The target was a DUF4358 domain-containing protein.

Target sequence: MPVTCSWSDGGSSKPSKNVDLSAFYSTITGKYEFGMLELADSGILDQMYAGLTGVSTEQMLVYVTFMSMNNGEFGLVQVKDSKDVDTVKAVFQARIDYMVGDGNGPGGAWYPGPTEQWQNNSRIVSNGNYVMMVVHENCADIVKEFNALF

Starting binder sequence: QYNKKEVERQFALKEFEAYRLEKKYGGTREYKRFMRLMKKAKRRLRKGLTLEEVIETKSELGAAFDAIFFAQ

This is the structural model for those sequences.
Amino acid sequence: MPVTCSWSDGGSSKPSKNVDLSAFYSTITGKYEFGMLELADSGILDQMYAGLTGVSTEQMLVYVTFMSMNNGEFGLVQVKDSKDVDTVKAVFQARIDYMVGDGNGPGGAWYPGPTEQWQNNSRIVSNGNYVMMVVHENCADIVKEFNALF
Amino acid sequence: QYNKKEVERQFALKEFEAYRLEKKYGGTREYKRFMRLMKKAKRRLRKGLTLEEVIETKSELGAAFDAIFFAQ
């Protein structure tokens, strides 16, 4: 008769958090008003976030709005390889730069109000393989909530 | 002064966004009006606009675009 084997696993797990970015998005958009957001498919990503679809990811959640006067955007990415974190940040920065423009006329945000929103209330942050871009008047608090996930 | 190529890109991206709305809104008068205004705006931009005219044109296009979301 075989006896049951017993083993111990050594007692502790290292802090490691697998973050569900869809859940985070739902939490944040339940607290803060972003207006009408649409999840970007690859066609939208190729037009608005050039280069992003070429990155190997575990999670890719970019929410955009098409309404000109009610702007907010929310990009949430988990890359597979930490070497790609800076690539994603550069794509997010290029989106912000397009929306703000060069100061010699209207940028991609079209109106002064949305331009100021993108200029002043955009944040790009990362933690490990997780990268966020958020455009919102409460971006500082949203960054704190993002960082608290880790 | 403004960068004409960047304004052309901004118009092209807005038009791309409008094509994404066609399935839901394509039959509405608001959608058709936006598309007519965009066609006119692109033609006027090709001929040349002052910066003031670009700003006015984008204001009109933006208002028409946003009106699509409230179509009946």
């Amino acid at each position: 008769m075989p006896v049951t084997c017993s083993w111990s696993d050594g007692g502790s797990s290292k802090p490691s958090k697998n973050v569900d970015l869809s859940a985070f998005y739902s939490t944040i958009t339940g607290k803060y008003e972003f207006g009408m957001l649409e999840l970007a498919d690859s066609g939208i990503l190729d037009q608005m976030y050039a280069g992003l679809t070429g990155v190997s990811t575990e999670q890719m959640l970019v929410y955009v709005t098409f309404m000109s006067m009610n702007n907010g955007e929310f990009g949430l990415v988990q890359v597979k390889d930490s070497k790609d974190v800076d690539t994603v940040k550069a794509v997010f920065q290029a989106r912000i730069d397009y929306m703000v423009g060069d100061g010699n006329g209207p940028g991609g945000a079209w109106y002064p109000g949305p331009t100021e929103q993108w200029q002043n209330n955009s944040r790009i942050v990362s933690n490990g393989n997780y990268v966020m871009m958020v455009v919102h008047e409460n971006c500082a608090d949203i960054v704190k909530e993002f960082n608290a996930l880790f | 002064q403004y960068n004409k190529k960047e304004v052309e890109r901004q118009f092209a991206l807005k038009e791309f966004e409008a094509y994404r709305l066609e399935k839901k809104y394509g039959g509405t008068r608001e959608y058709k009006r936006f598309m007519r205004l965009m066609k006119k705006a692109k033609r006027r931009l090709r001929k040349g606009l002052t910066l003031e005219e670009v700003i006015e044109t984008k204001s009109e296009l933006g208002a028409a675009f946003d009106a699509i979301f409230f179509a009946q």

All structures and binding effects described here were predicted by computation, not measured in a laboratory.

## Candidate 1: positions 13 and 16

The predicted effect on affinity of methionine in place of the binder's Leu13, with isoleucine in place of Phe16, was strongly detrimental. On the first helix, Leu13 had packed against target Met48 and Tyr98, and Phe16 against target Ile44 and Gln47. Methionine traded Tyr98 for Gln47, and isoleucine lost Ile44, probably thinning the hydrophobic interface. The starting design remained the parent sequence.

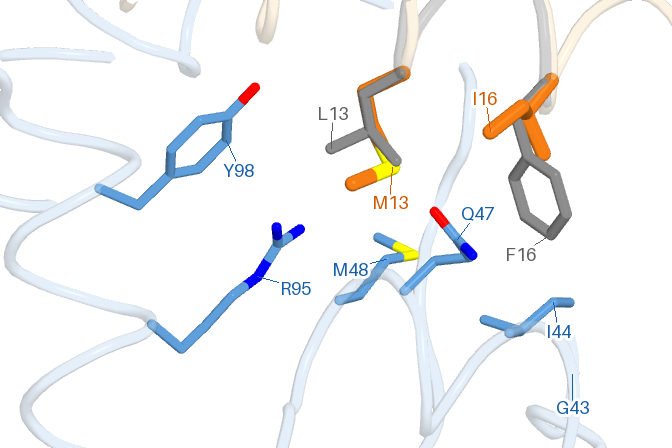
Methionine 13 and isoleucine 16 near target Ile44, Gln47, Met48 and Tyr98, with old side chains gray, new ones orange and target residues blue. Throughout, dashed lines are the polar contacts of just the one model drawn; the text counts only contacts that most of the models share.

## Candidate 2: positions 13 and 55

Binding was modelled for phenylalanine in place of Leu13 and leucine in place of Ile55, which hurt it badly. The ring kept target Met48 and Tyr98 and added Gln47, while Leu55, on the third helix, lay more firmly against target Pro106. These contacts did not explain the loss.

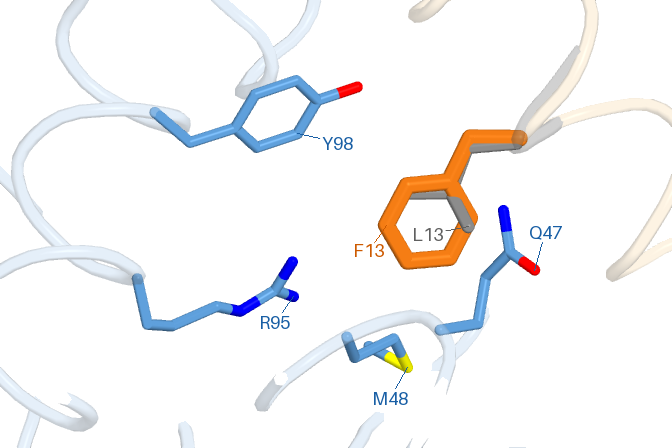
Phenylalanine in place of Leu13, beside target Gln47, Met48 and Tyr98.

## Candidate 3: positions 11 and 17

Asparagine in place of Phe11, with serine in place of Glu17, was predicted to be highly unfavorable. No reliable complex emerged. Phe11 had rested on target Trp110, and Glu17 on target Met48 and Phe66; small polar residues presumably covered these nonpolar surfaces poorly.

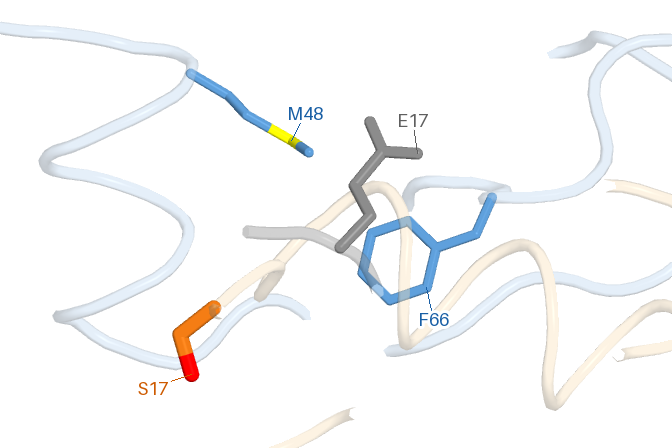
Serine in place of Glu17, overlaid on the parent's pose near target Met48 and Phe66.

## Candidate 4: positions 17 and 51

Introducing aspartate in place of Glu17 and valine in place of Leu51 sharply lowered predicted affinity. Asp17 kept target Phe66, but both it and the binder's Leu13 lost target Met48. Val51 gave up a faint touch on target Gly105 and Pro106. Both shorter side chains may have lacked reach.

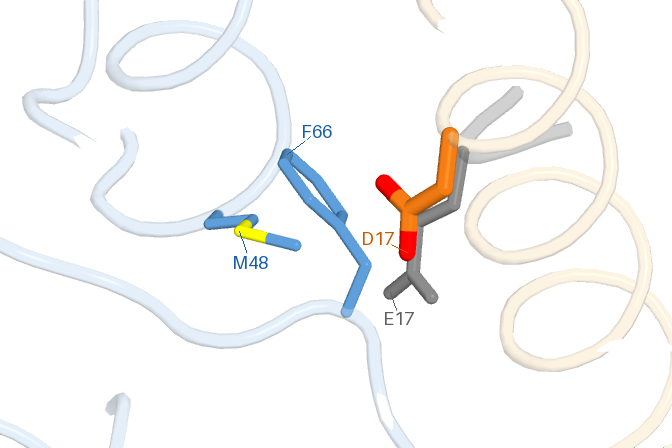
Aspartate in place of Glu17, with target Met48 and Phe66.

## Candidate 5: positions 10 and 69

With methionine in place of Gln10 and threonine in place of Phe69, the binder was expected to bind much more loosely. Methionine preserved packing on target Tyr98, Gly107 and Gly108 but could not make glutamine's hydrogen bond to the Pro106 backbone. Threonine retained only Met67 of the ring's target partners, losing Met36 and Phe66. A new backbone hydrogen bond from binder Gly62 to target Tyr111 apparently did not compensate.

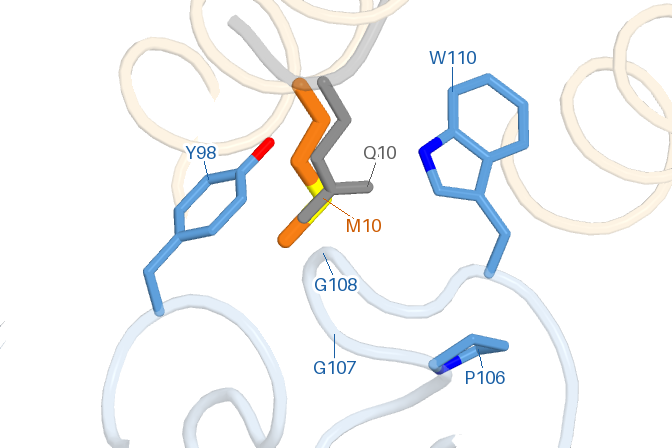
Methionine in place of Gln10, near target Tyr98 and Pro106 to Gly108.

## Candidate 6: positions 6 and 69

The computed effect of lysine in place of Glu6, with tyrosine in place of Phe69, was beneficial. Glu6 had only grazed target Tyr98, whereas lysine formed a salt bridge with target Asp102, a plausible source of the gain. Tyrosine kept an aromatic ring on target Met36 and Met67, though it lost Phe66. The binder's Lys14 also gained a hydrogen bond to the target's Phe66 backbone. This candidate became the parent sequence.

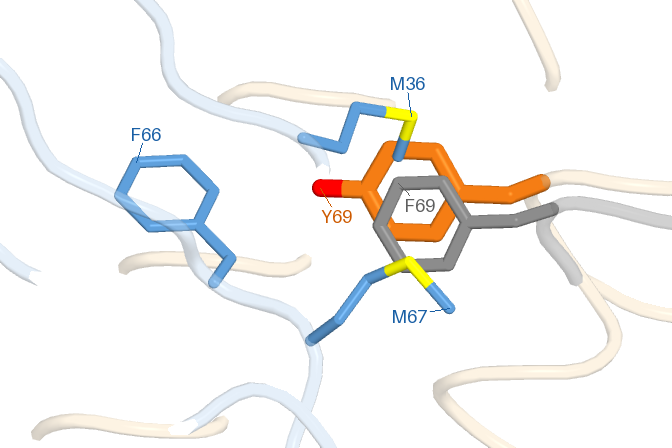
Tyrosine in place of Phe69, beside target Met36, Phe66 and Met67.

## Candidate 7: positions 20 and 66

Binding was evaluated for phenylalanine in place of Arg20 and valine in place of Asp66, which hurt it severely in the prediction. The binder found no dependable placement. Arg20 had paired with target Asp41 and packed on Ile44 and Phe66, while the binder's Asp66 had hydrogen-bonded to the target backbone at Ser68 and Met69. Neither nonpolar replacement could supply those polar interactions.

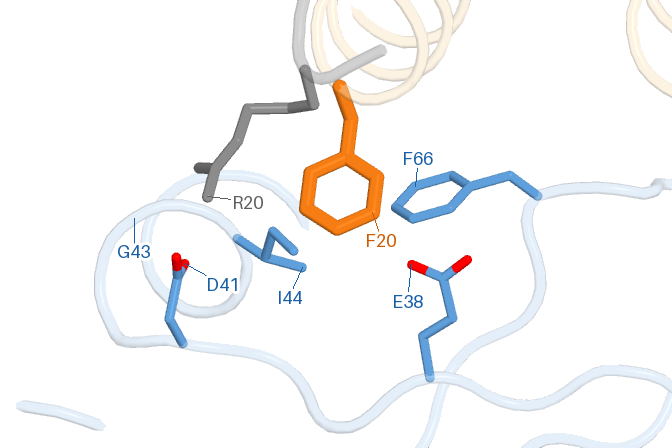
Phenylalanine in place of Arg20, near target Asp41, Ile44 and Phe66.

## Candidate 8: positions 14 and 16

Leucine in place of Lys14, with isoleucine in place of Phe16, was computed to be very unfavorable. No convincing pose remained. Lys14 had both packed on target Trp110 and hydrogen-bonded to the Phe66 backbone, and leucine lacked the amine for that bond. The ring against target Ile44 and Gln47 was also gone.

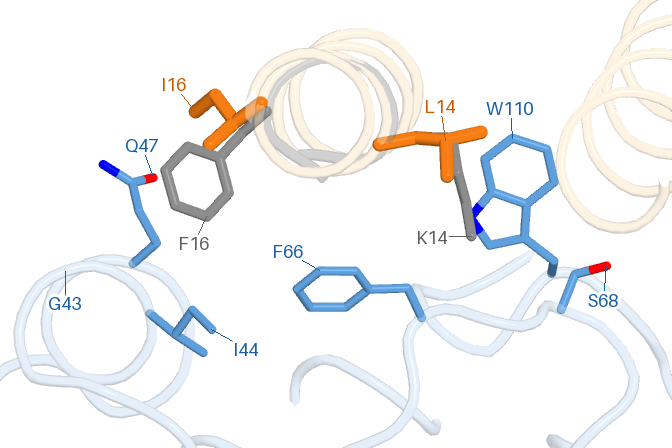
Leucine 14 and isoleucine 16, overlaid on the parent's pose near target Ile44, Gln47, Phe66 and Trp110.

## Candidate 9: positions 10 and 61

Introducing valine in place of Gln10 and tyrosine in place of Leu61 greatly reduced predicted affinity. Valine kept glutamine's packing and added target Trp110, but lost the hydrogen bond to Pro106. Tyr61 lay on Trp110 as leucine had. Elsewhere, binder Val7 gained target Pro106 and Arg20 lost target Phe66. Extra packing seemed a poor exchange for the hydrogen bond, although tyrosine's bulk may also have mattered.

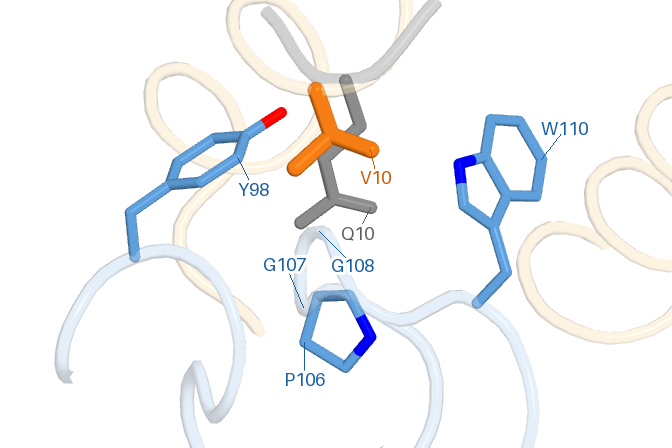
Valine in place of Gln10, among target Tyr98, Pro106 and Trp110.

## Candidate 10: positions 54 and 61

Once it carried alanine in place of Val54 and glutamate in place of Leu61, the binder was predicted to bind far more weakly. Its placement became uncertain. The original residues had packed on target Pro106 and Trp110, respectively, so shrinking one and charging the other probably undermined the third helix's hydrophobic contacts.

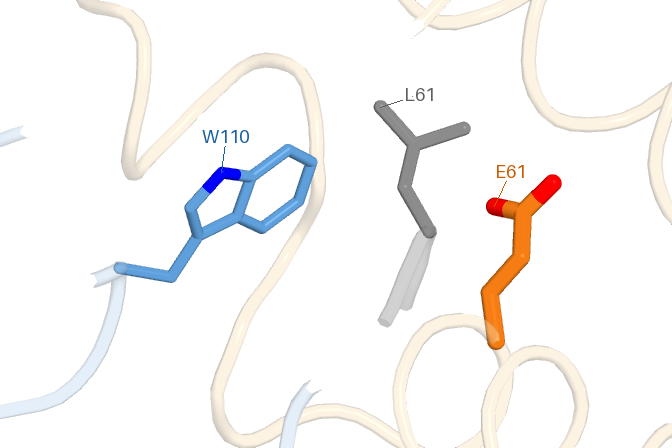
Glutamate in place of Leu61, overlaid on the parent's pose beside target Trp110.

## Candidate 11: positions 10 and 58

The expected effect of lysine in place of Gln10, with isoleucine in place of Lys58, was detrimental. Lys10 hydrogen-bonded to the target backbone from Gly107 to Ala109 and reached Trp110, but left Tyr98 and Pro106. Ile58 kept lysine's packing on target Pro106 and Trp110 without its hydrogen bond to Gly107, and binder Val54 lost Pro106. The new bonds apparently fell short of offsetting these losses.

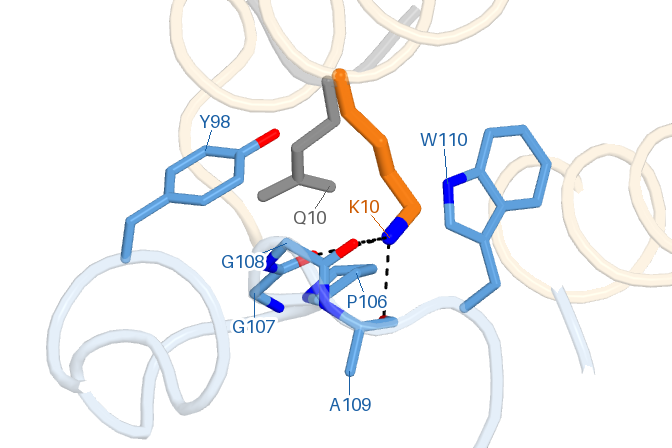
Lysine in place of Gln10, near target Tyr98 and Pro106 to Trp110.

## Candidate 12: positions 14 and 58

Binding was modelled for alanine in place of Lys14 and proline in place of Lys58, which hurt it greatly. No trustworthy complex resulted. Both lysines had lain against target Trp110 while donating hydrogen bonds to the target backbone. The mutations removed that reach, and proline may also have distorted the third helix.

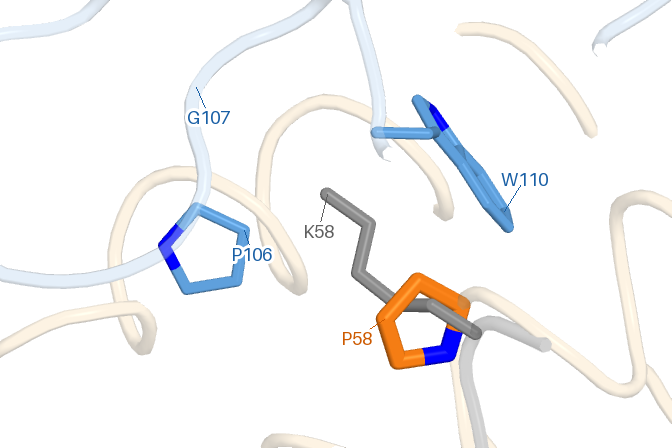
Proline in place of Lys58, overlaid on the parent's pose near target Pro106, Gly107 and Trp110.

## Candidate 13: positions 11 and 66

Alanine in place of Phe11, with tryptophan in place of Asp66, was predicted to be strongly unfavorable. The binding geometry could not be settled. Alanine removed a ring from target Trp110, and bulky tryptophan probably fitted poorly where the compact carboxylate had accepted hydrogen bonds from target Ser68 and Met69.

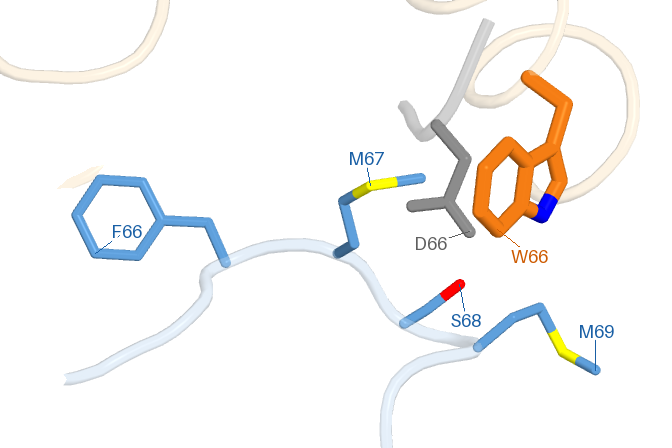
Tryptophan in place of Asp66, overlaid on the parent's pose near target Met67, Ser68 and Met69.

## Candidate 14: positions 17 and 58

Introducing methionine in place of Glu17 and arginine in place of Lys58 raised predicted affinity. Glu17 had packed only on target Phe66 in the parent sequence; the long, nonpolar methionine reached Met48 as well. Arginine kept lysine's contacts and, with more hydrogen-bond donors, also engaged the target backbone at Ala109 and Trp110. Binder Gln10 exchanged packing on target Gly107 for a hydrogen bond, while Val54 lost Pro106. Both mutations were carried into the new parent sequence.

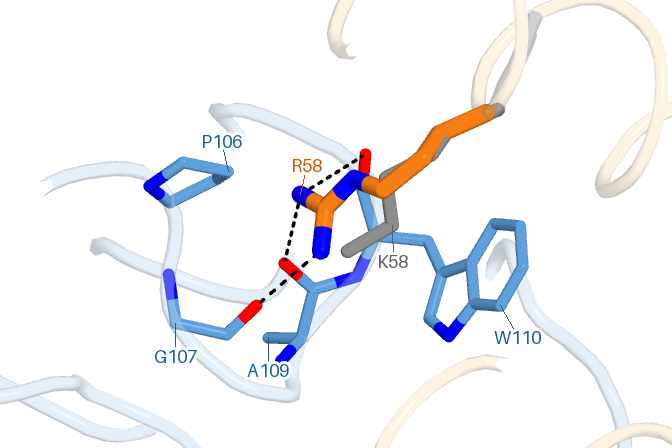
Arginine in place of Lys58, beside target Pro106, Gly107, Ala109 and Trp110.

## Candidate 15: positions 3 and 14

With aspartate in place of Asn3 and methionine in place of Lys14, the binder was expected to bind more loosely. Asp3, in a loop, gained a backbone hydrogen bond with target Asn104. Methionine still packed on target Trp110 but lost lysine's hydrogen bonds to Phe66 and Ser68. Binder Gln10, Arg58 and Ser59 each lost a hydrogen bond too, despite some new contacts with Trp110, suggesting that the amine supported a wider network.

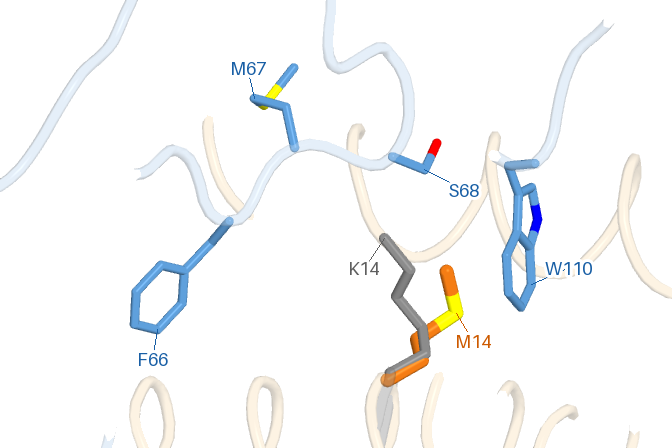
Methionine in place of Lys14, near target Phe66, Ser68 and Trp110.

## Candidate 16: positions 14 and 61

The predicted effect of glutamine in place of Lys14, with isoleucine in place of Leu61, was severely detrimental. Glutamine merely brushed target Phe66, and neither new residue held Trp110. Binder Ser59 and Ala63 lost their backbone hydrogen bonds to target Tyr111, and Arg58 its bond to Ala109. Even these conservative-looking mutations seemed to loosen the hold on that loop.

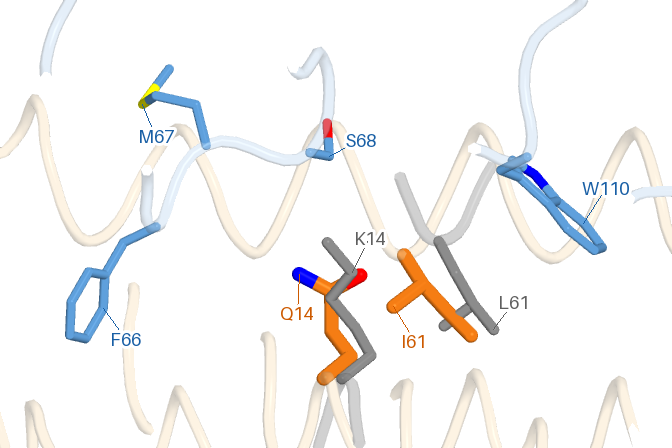
Glutamine 14 and isoleucine 61, with target Phe66, Ser68 and Trp110.

## Candidate 17: positions 10 and 17

Binding was evaluated for histidine in place of Gln10 and glutamine in place of Met17, which neither clearly helped nor hurt it in the prediction. Histidine packed on target Tyr98, Gly107 and Gly108 and kept the hydrogen bond to Gly107, though not to Pro106. Gln17 retained target Phe66 but lost Met48, and binder Arg58 lost its hydrogen bond to Trp110. These losses appeared tolerable, but the parent sequence was retained.

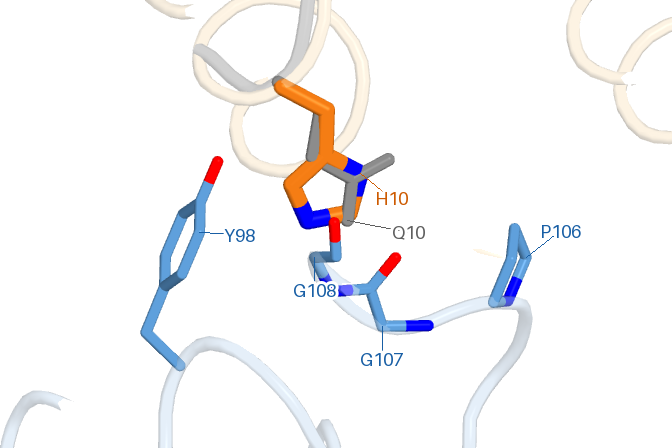
Histidine in place of Gln10, near target Tyr98 and Pro106 to Gly108.

## Candidate 18: positions 1 and 16

Alanine in place of Gln1, with glutamate in place of Phe16, was computed to be unfavorable. The terminal residue skimmed target Asn104 and Gly105 in either form. Glu16 lost target Ile44 and scarcely met Gln47, making removal of the ring the likelier cause. Binder Leu13 picked up Gln47, while Gln10 lost target Gly108 and Arg58 its hydrogen bond to Trp110.

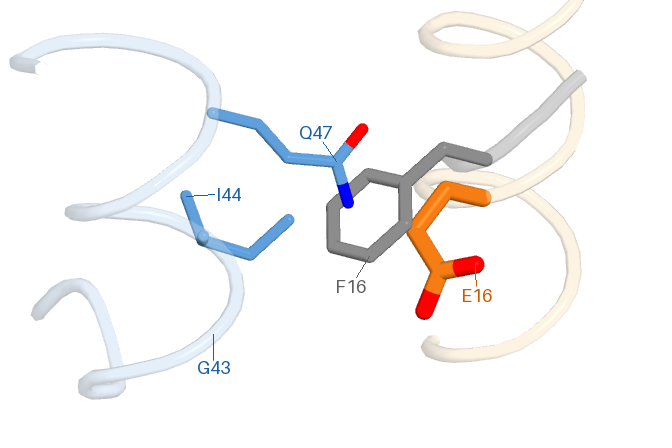
Glutamate in place of Phe16, beside target Gly43, Ile44 and Gln47.

## What the target favored

Candidate 14, carrying Lys6, Met17, Arg58 and Tyr69, was the best design, with a confidently modelled interface and far better predicted binding than the start.

Final binder sequence: QYNKKKVERQFALKEFMAYRLEKKYGGTREYKRFMRLMKKAKRRLRKGLTLEEVIETRSELGAAFDAIYFAQ

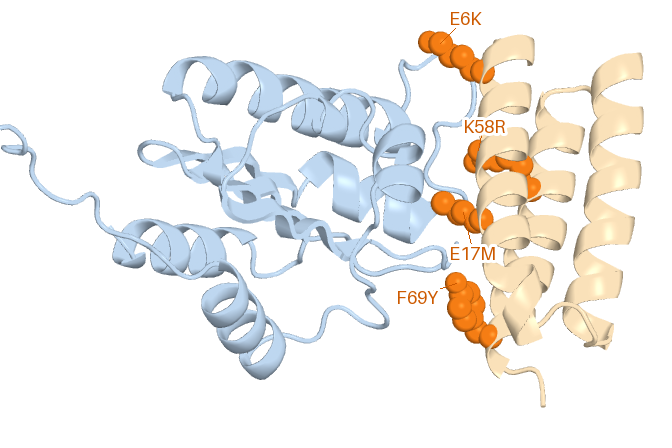
The final complex, with the target pale blue, the binder pale orange and the mutated side chains as orange spheres.

Because mutations came in pairs, individual preferences remained inferences. On the binder's first helix, the predictions favored Leu13 and Phe16 against the target's Ile44, Gln47, Met48 and Tyr98, with a long, uncharged residue at 17 over target Phe66. Positive charges at binder positions 6 and 20 complemented target Asp102 and Asp41.

Around target Trp110, the predictions favored the binder's Phe11 and Leu61, together with Lys14 and Arg58, which combined packing with hydrogen bonds to the target backbone. Binder position 10 suited glutamine or histidine, each able to touch target Tyr98 while bonding to the neighboring loop. The third helix also bonded through its backbone to target Tyr111, and did best with Asp66 facing target Ser68 and Met69 and an aromatic residue at 69 against target Met36 and Met67.

The predictions argued against shortening the packing side chains, putting negative charge at binder positions 16 or 61, and replacing the hydrogen-bonding residues at 10, 14, 20, 58 and 66 with nonpolar ones.